A tryptophan juts from a helix of the target, a DUF3658 domain-containing protein from Bradyrhizobium, offering its broad ring amid a mix of charged and oily residues. The binder facing it is a 65-residue miniprotein with two helices joined by a loop. All structures and binding effects here are computed estimates that only experiments could confirm.

Target sequence: MEREQAIQINDQLVIAHEAMKKARIAIAELGKQERLELDGPLYDLLLELEWQVMLPLYEQFRDLMKLELHEELPPPTSELKWSDVRLPRGATEAALDDVIMSALTSRWQKVAMIIGVAMADCEKLKLPIAPEMIGARLRFLSHADRIEGVGDLRRWGHSEVRLKDEPISALRRG

Starting binder: SESLEILVAALKIMREITIIRIHSGKGSSPASPPGPLTEEEKENLKEDLRTLRKLYKKFRRKARQ

The predicted pose of the binder on its target:
Amino acid sequence: MEREQAIQINDQLVIAHEAMKKARIAIAELGKQERLELDGPLYDLLLELEWQVMLPLYEQFRDLMKLELHEELPPPTSELKWSDVRLPRGATEAALDDVIMSALTSRWQKVAMIIGVAMADCEKLKLPIAPEMIGARLRFLSHADRIEGVGDLRRWGHSEVRLKDEPISALRRG
Amino acid sequence: SESLEILVAALKIMREITIIRIHSGKGSSPASPPGPLTEEEKENLKEDLRTLRKLYKKFRRKARQ
């Protein structure tokens, strides 16, 4: 694909992408049931456009990619220590650890992603856990050498965690 | 509310960083040396991106309720 062709294709993809975003803004003014019925599928299509078409184009033509890195949101950090956490009624340390261990894999993954996965699971289990409590528990578990951690775990976007390696001695009775 | 806003910000930043890693074709993390991504690593990052999109969508909506 020639660069001038890529630019022309990208111009149309950007127009389509912006039109879908404008449609989402209009959908946001509907009632809750209509929003859930329309916005979900539309957002999924928008992400598929980004993921399946635009991203491959930008892998070949990096300068065409524009990222929105400047959104005014709180920094993704938490100073909460596990020693200061008071679990609400209906949540136990064991239940929280089960959720965390289930969210972890053997791959290094960002703390932010693990907190998001664990939060979704807490909601399914009706555990009234805040994201900062998961972060504090991850730091505790890493310091206690029960999981592996690297980087400053208070910085959810710049630190990683994973399960510890399994021992090879997993012989089973026949 | 502030808890959810922090999570949403983290998920958005993670989405953008993951896109950059896939786009650059380089592994850059505190856990591993920089270098070219293998095809398996690229696929893992693409799966992570799918998860991040779902989580961001979920919690952004919840924060708006």

## Design 1: Asp48

Problem: In the binder's second helix, Asp48 forms a salt bridge with target Arg107, hydrogen-bonds to Gln109 and rests against Met113. What does leucine in place of Asp48 do?

Solution: Predicted affinity is far lower than the starting binder's, and no reliable binding pose emerges. Leucine is similar in size but cannot make either polar interaction, which probably explains the loss.

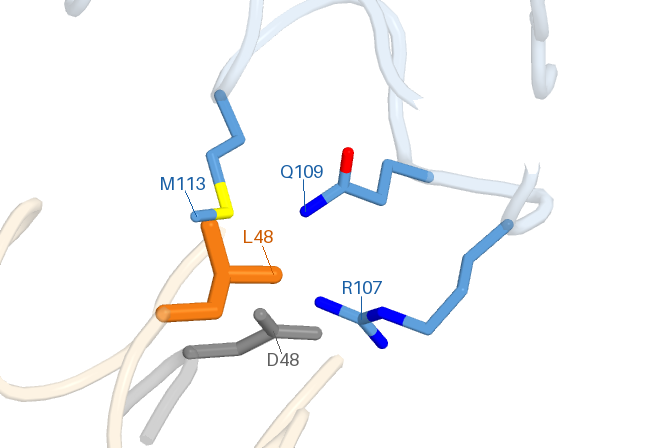
Leucine (orange) in place of Asp48 (gray), overlaid on the earlier pose, with target Arg107, Gln109 and Met113 (blue). These views use one predicted model apiece and draw its polar contacts as dashes; the text follows the consensus of the predictions, so the two can differ.

## Design 2: Ser29

Problem: Ser29, in the binder's loop, hydrogen-bonds to target Glu160. How does methionine in its place fare?

Solution: It scores about level with the start and is not kept. The backbone of Met29 bonds to target Lys110, and that of binder Ala31 picks up target Glu160, perhaps compensating for the missing hydroxyl.

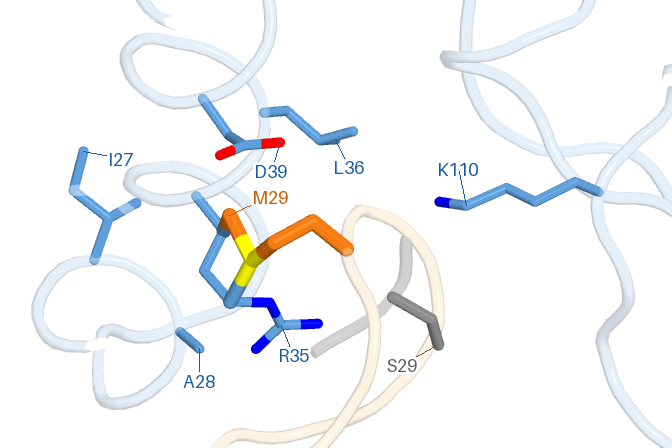
Methionine in place of Ser29, with target residues including Leu36, Asp39 and Lys110.

## Design 3: Lys57 and Arg61

Problem: On the second helix, Lys57 only grazes target Asp44, and Arg61 has no lasting partner. What happens with phenylalanine in place of Lys57 and asparagine in place of Arg61?

Solution: Predicted affinity is essentially unchanged, so the start stays. Neither new side chain settles against the target, suggesting that these positions contribute little.

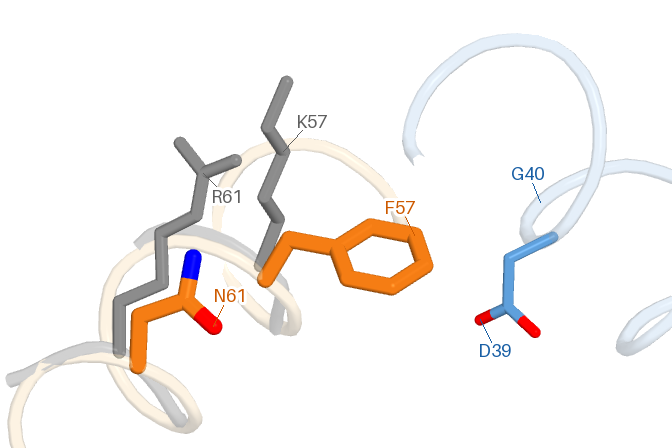
Phenylalanine and asparagine in place of Lys57 and Arg61, with target Asp39 and Gly40.

## Design 4: Ile17 and Asp48

Problem: Ile17, in the first helix, brushes target Gly157 and His158, while Asp48 pairs with target Arg107. What about serine in place of Ile17 and tyrosine in place of Asp48?

Solution: This design scores far below the start. Ser17 keeps the same faint contacts. Tyr48 lies against target Gln109 and Met113 and bonds to the backbone of Lys110, but the salt bridge is gone and the binder shifts. The lost charge pair is a likely cause, though the two substitutions are not separated here.

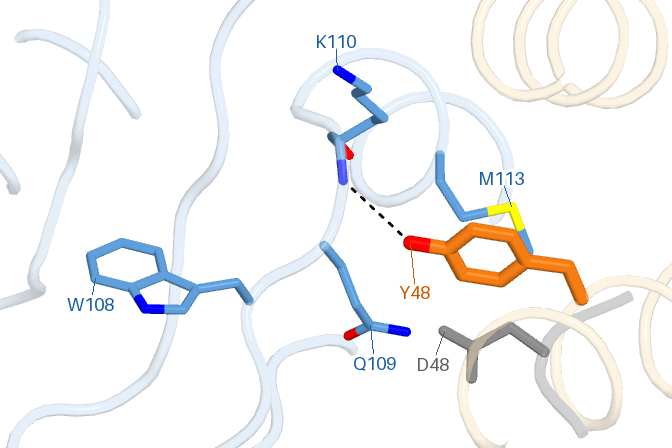
Tyrosine in place of Asp48, with target Trp108, Gln109, Lys110 and Met113.

## Design 5: Lys57

Problem: Binder Lys57 lies just within reach of target Asp44. Does reversing its charge, with glutamate in its place, matter?

Solution: Predicted affinity holds about steady, and the substitution is set aside. Glu57 merely skims target Tyr43, again suggesting a peripheral position.

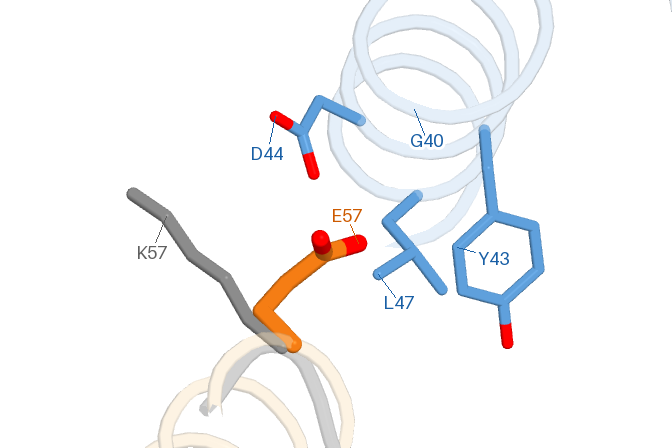
Glutamate in place of Lys57, with target Gly40, Tyr43, Asp44 and Leu47.

## Design 6: Arg53

Problem: Arg53, in the second helix, makes a salt bridge with target Glu48 and leans on the target's helical tryptophan, Trp51. What follows from isoleucine in place of Arg53?

Solution: The result is a much lower predicted affinity, without a dependable pose. Short, branched and uncharged, isoleucine cannot pair with the glutamate and may not reach the ring.

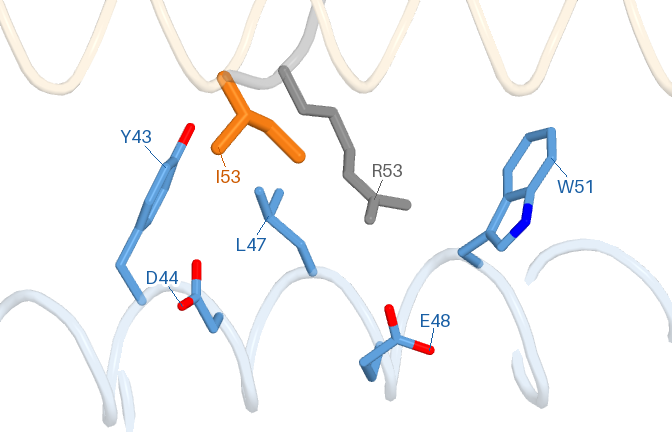
Isoleucine in place of Arg53, overlaid on the earlier pose, with target Leu47, Glu48 and Trp51.

## Design 7: Pro30 and Arg53

Problem: The binder's loop residue Pro30 touches target Val150, and Arg53 engages target Glu48 and Trp51. How do asparagine in place of Pro30 and leucine in place of Arg53 fare together?

Solution: They score far below the start, and the binder cannot be placed with confidence. Given design 6, losing the arginine could be enough to explain this, so the effect of Asn30 remains unknown.

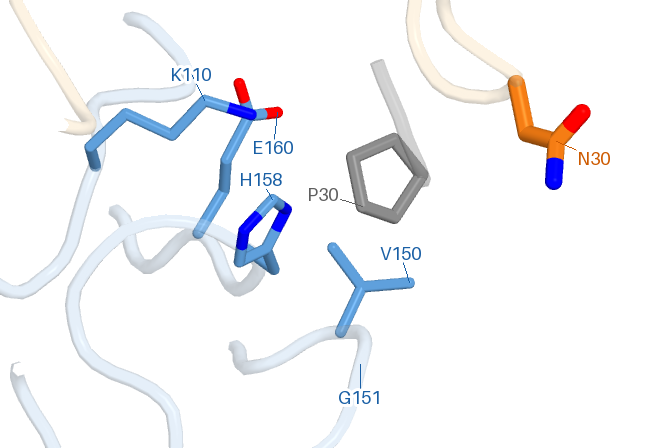
Asparagine in place of Pro30, overlaid on the earlier pose, with target Val150, Gly151 and Glu160.

## Design 8: Arg50 and Phe59

Problem: On the second helix, Arg50 has no consistent contact, whereas Phe59 covers target Gly116, Met119, Ala120 and Glu123. What comes of phenylalanine in place of Arg50 and glutamate in place of Phe59?

Solution: Predicted affinity is sharply lower, and the pose is uncertain. Binder Glu59 is the likelier culprit, since it would put a charge on a largely nonpolar patch beside target Glu123, but neither substitution is tested alone.

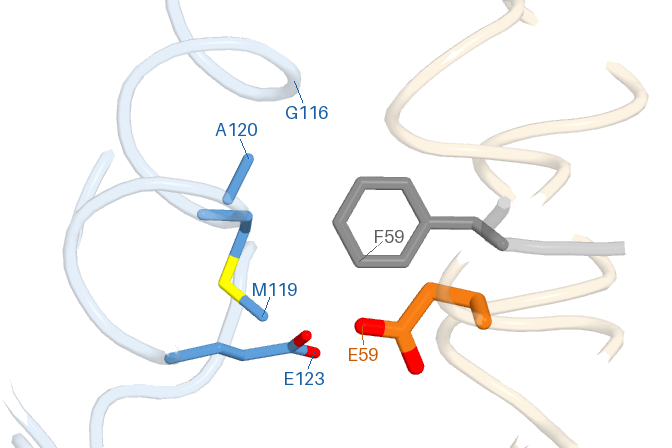
Glutamate in place of Phe59, overlaid on the earlier pose, with target Gly116, Met119, Ala120 and Glu123.

## Design 9: Asp48

Problem: Binder Asp48 contacts target Arg107, Gln109 and Met113. What does tyrosine in its place do on its own?

Solution: It scores far below the start, which remains the best design so far. No trustworthy pose appears. Tyrosine alone could thus account for design 4, and its shared failing with leucine is probably the lack of negative charge.

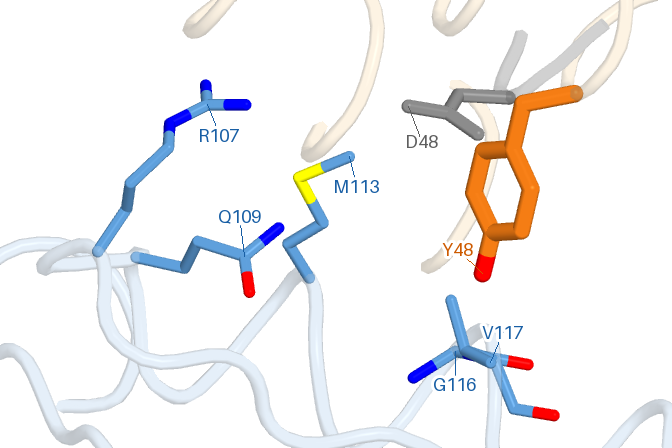
Tyrosine in place of Asp48, with target Arg107, Gln109 and Met113.

## Design 10: Arg15 and His23

Problem: In the first helix, Arg15 grazes target Tyr43, and His23 sits against target Glu59, Arg62 and Met65. What about methionine in place of Arg15 and alanine in place of His23?

Solution: Predicted affinity is higher, and both substitutions carry forward. Met15 meets target Leu47. Ala23 nestles against target Tyr58 and Met65, with its backbone bonding to Arg62, while binder Ile20 gains target Met65 and Glu68. An added oily contact and a closer fit may both help, but the credit cannot be divided.

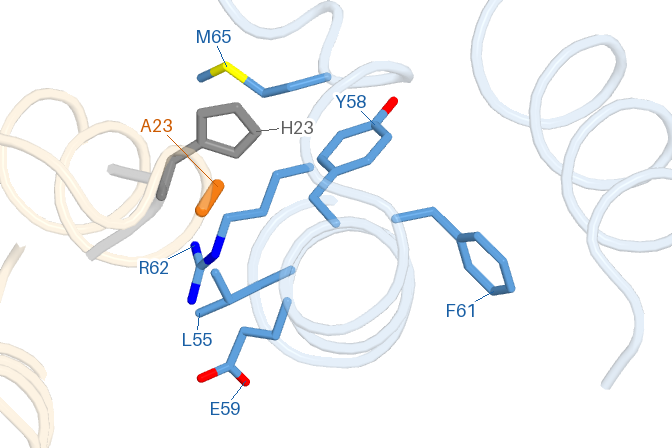
Alanine in place of His23, with target Tyr58, Glu59, Arg62 and Met65.

## Design 11: Ala10

Problem: Ala10, in the first helix, touches target Pro76 and Trp156. What does the longer methionine do in its place?

Solution: It roughly ties the best design so far and is not adopted. Met10 reaches target Ala112, Ile115 and Trp156, but binder Ile6 and Leu7 lose contacts in the same area, so the changes may cancel.

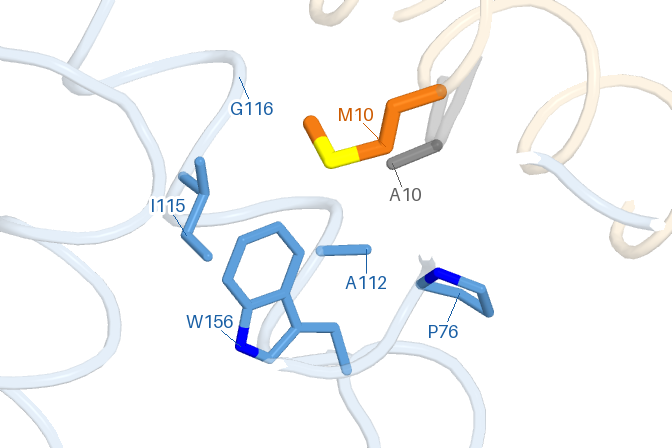
Methionine in place of Ala10, with target Pro76, Ala112, Ile115 and Trp156.

## Design 12: Glu16 and Asp48

Problem: Glu16, in the first helix, now hydrogen-bonds to target Tyr43, and Asp48 still holds target Arg107 and Met113. What happens with leucine in place of each?

Solution: The pair scores far below the best design so far. The binder takes a different pose, with Leu16 on target Met119 and Leu48 on target Gly116. Losing the aspartate probably suffices, as in design 1, so this says little about Glu16.

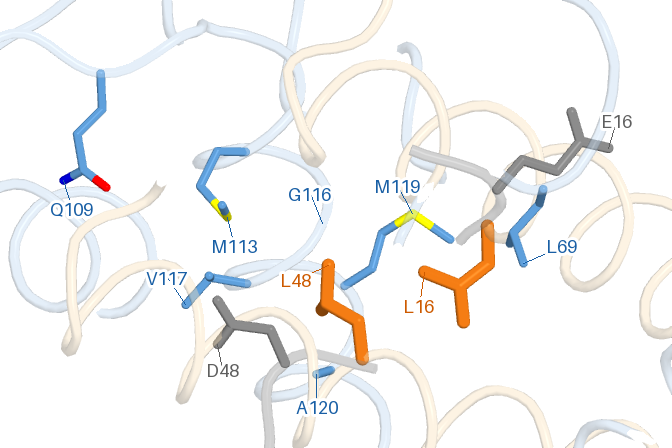
Leucines in place of Glu16 and Asp48, with target Met113, Gly116 and Met119.

## Design 13: Ile17 and Arg64

Problem: Binder Ile17 now rests on target Leu69, while Arg64, at the end of the second helix, brushes target Leu36. How do aspartate in place of Ile17 and methionine in place of Arg64 fare?

Solution: This design scores above the best design so far and replaces it. Asp17 only skirts target Leu69 and Lys110, and Met64 hardly meets target Leu36, so direct contacts do not explain the gain. Attraction to the lysine may contribute, as may new packing by binder Leu11, Ile13 and Met14, but neither substitution is isolated.

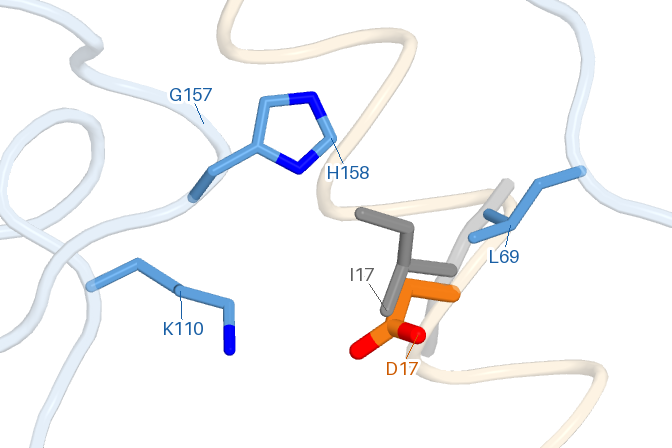
Aspartate in place of Ile17, with target Leu69, Lys110, Gly157 and His158.

## Design 14: Arg50

Problem: Binder Arg50 has come to lie against target Trp51. Does tyrosine in its place make a difference?

Solution: Predicted affinity is about the same, so arginine stays. Tyr50 contacts the same ring, and apparently either side chain serves.

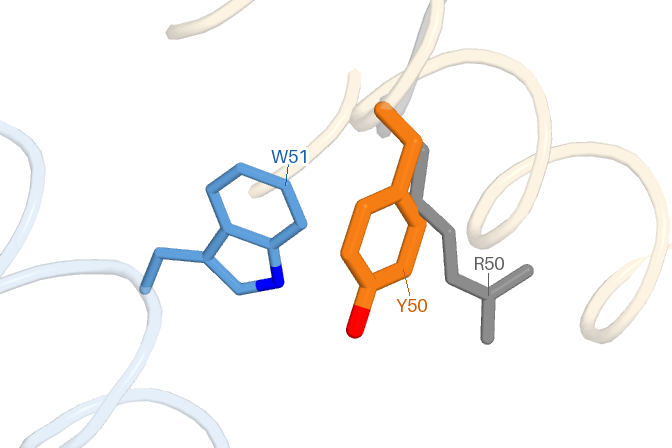
Tyrosine in place of Arg50, with target Trp51.

## Design 15: Ile6

Problem: Early in the first helix, Ile6 fits against target Pro76 and Trp156. What is the effect of glutamate in place of Ile6?

Solution: Predicted affinity is lower, and isoleucine is retained. Glu6 makes only a glancing contact with target Thr77, and binder Ala9 and Ala10 both let go of target Pro76. A carboxylate probably suits these nonpolar rings poorly.

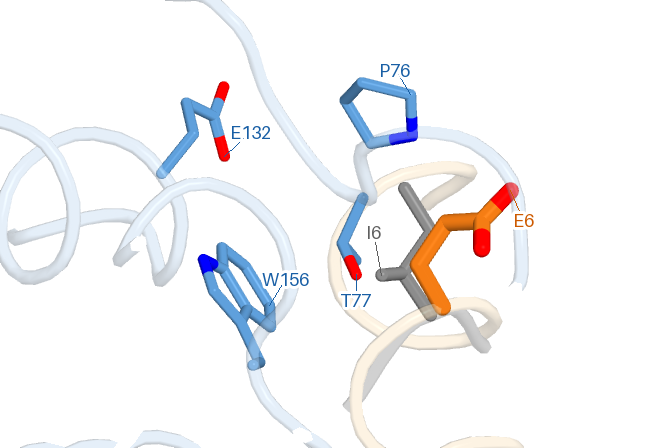
Glutamate in place of Ile6, with target Pro76, Thr77, Glu132 and Trp156.

## Design 16: Met14

Problem: Met14, midway along the first helix, lies against target Lys110 and Met113. What does aspartate in its place do?

Solution: It scores above the best design so far and is kept. Asp14 stays against target Lys110 but gives up Met113, and binder Ile13 gains target Gly157. A negative charge near the lysine is a plausible reason, although Asp14 itself shows no salt bridge.

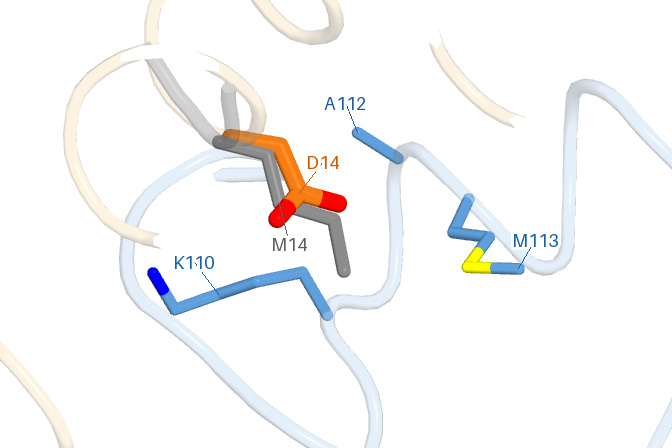
Aspartate in place of Met14, with target Lys110, Ala112 and Met113.

## What this target wants

Design 16 is the best overall, with a confidently modelled interface and far higher predicted affinity than the start. It carries Asp14, Met15, Asp17, Ala23 and Met64.

Final binder: SESLEILVAALKIDMEDTIIRIASGKGSSPASPPGPLTEEEKENLKEDLRTLRKLYKKFRRKAMQ

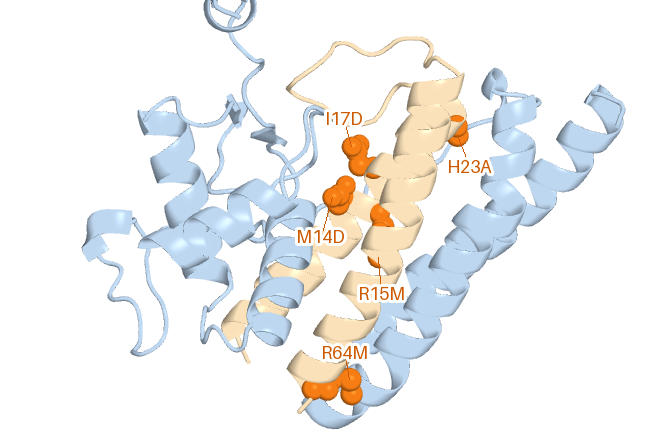
The final complex, with the target pale blue, the binder pale orange and side chains that differ from the start as orange spheres.

Above all, the predictions favor two charged anchors on the binder's second helix: Asp48 for target Arg107 and Gln109, and Arg53 for target Glu48 and Trp51. They also favor acidic residues near target Lys110, which touches binder Asp14 and, in the final model, forms a salt bridge with binder Asp17.

Elsewhere, they favor nonpolar side chains. Binder Ile6 suits target Pro76 and Trp156. Paired substitutions give less certain support to binder Phe59 over target Met119 and Ala120, Met15 on target Leu47, and a small Ala23 beside target Tyr58 and Met65.

Binder positions 10, 29, 57 and 61 tolerate the substitutions tried, and position 50 accepts tyrosine. The changes to avoid, on these predictions, are swapping either anchor for an uncharged side chain and placing glutamate against the target's oily patches.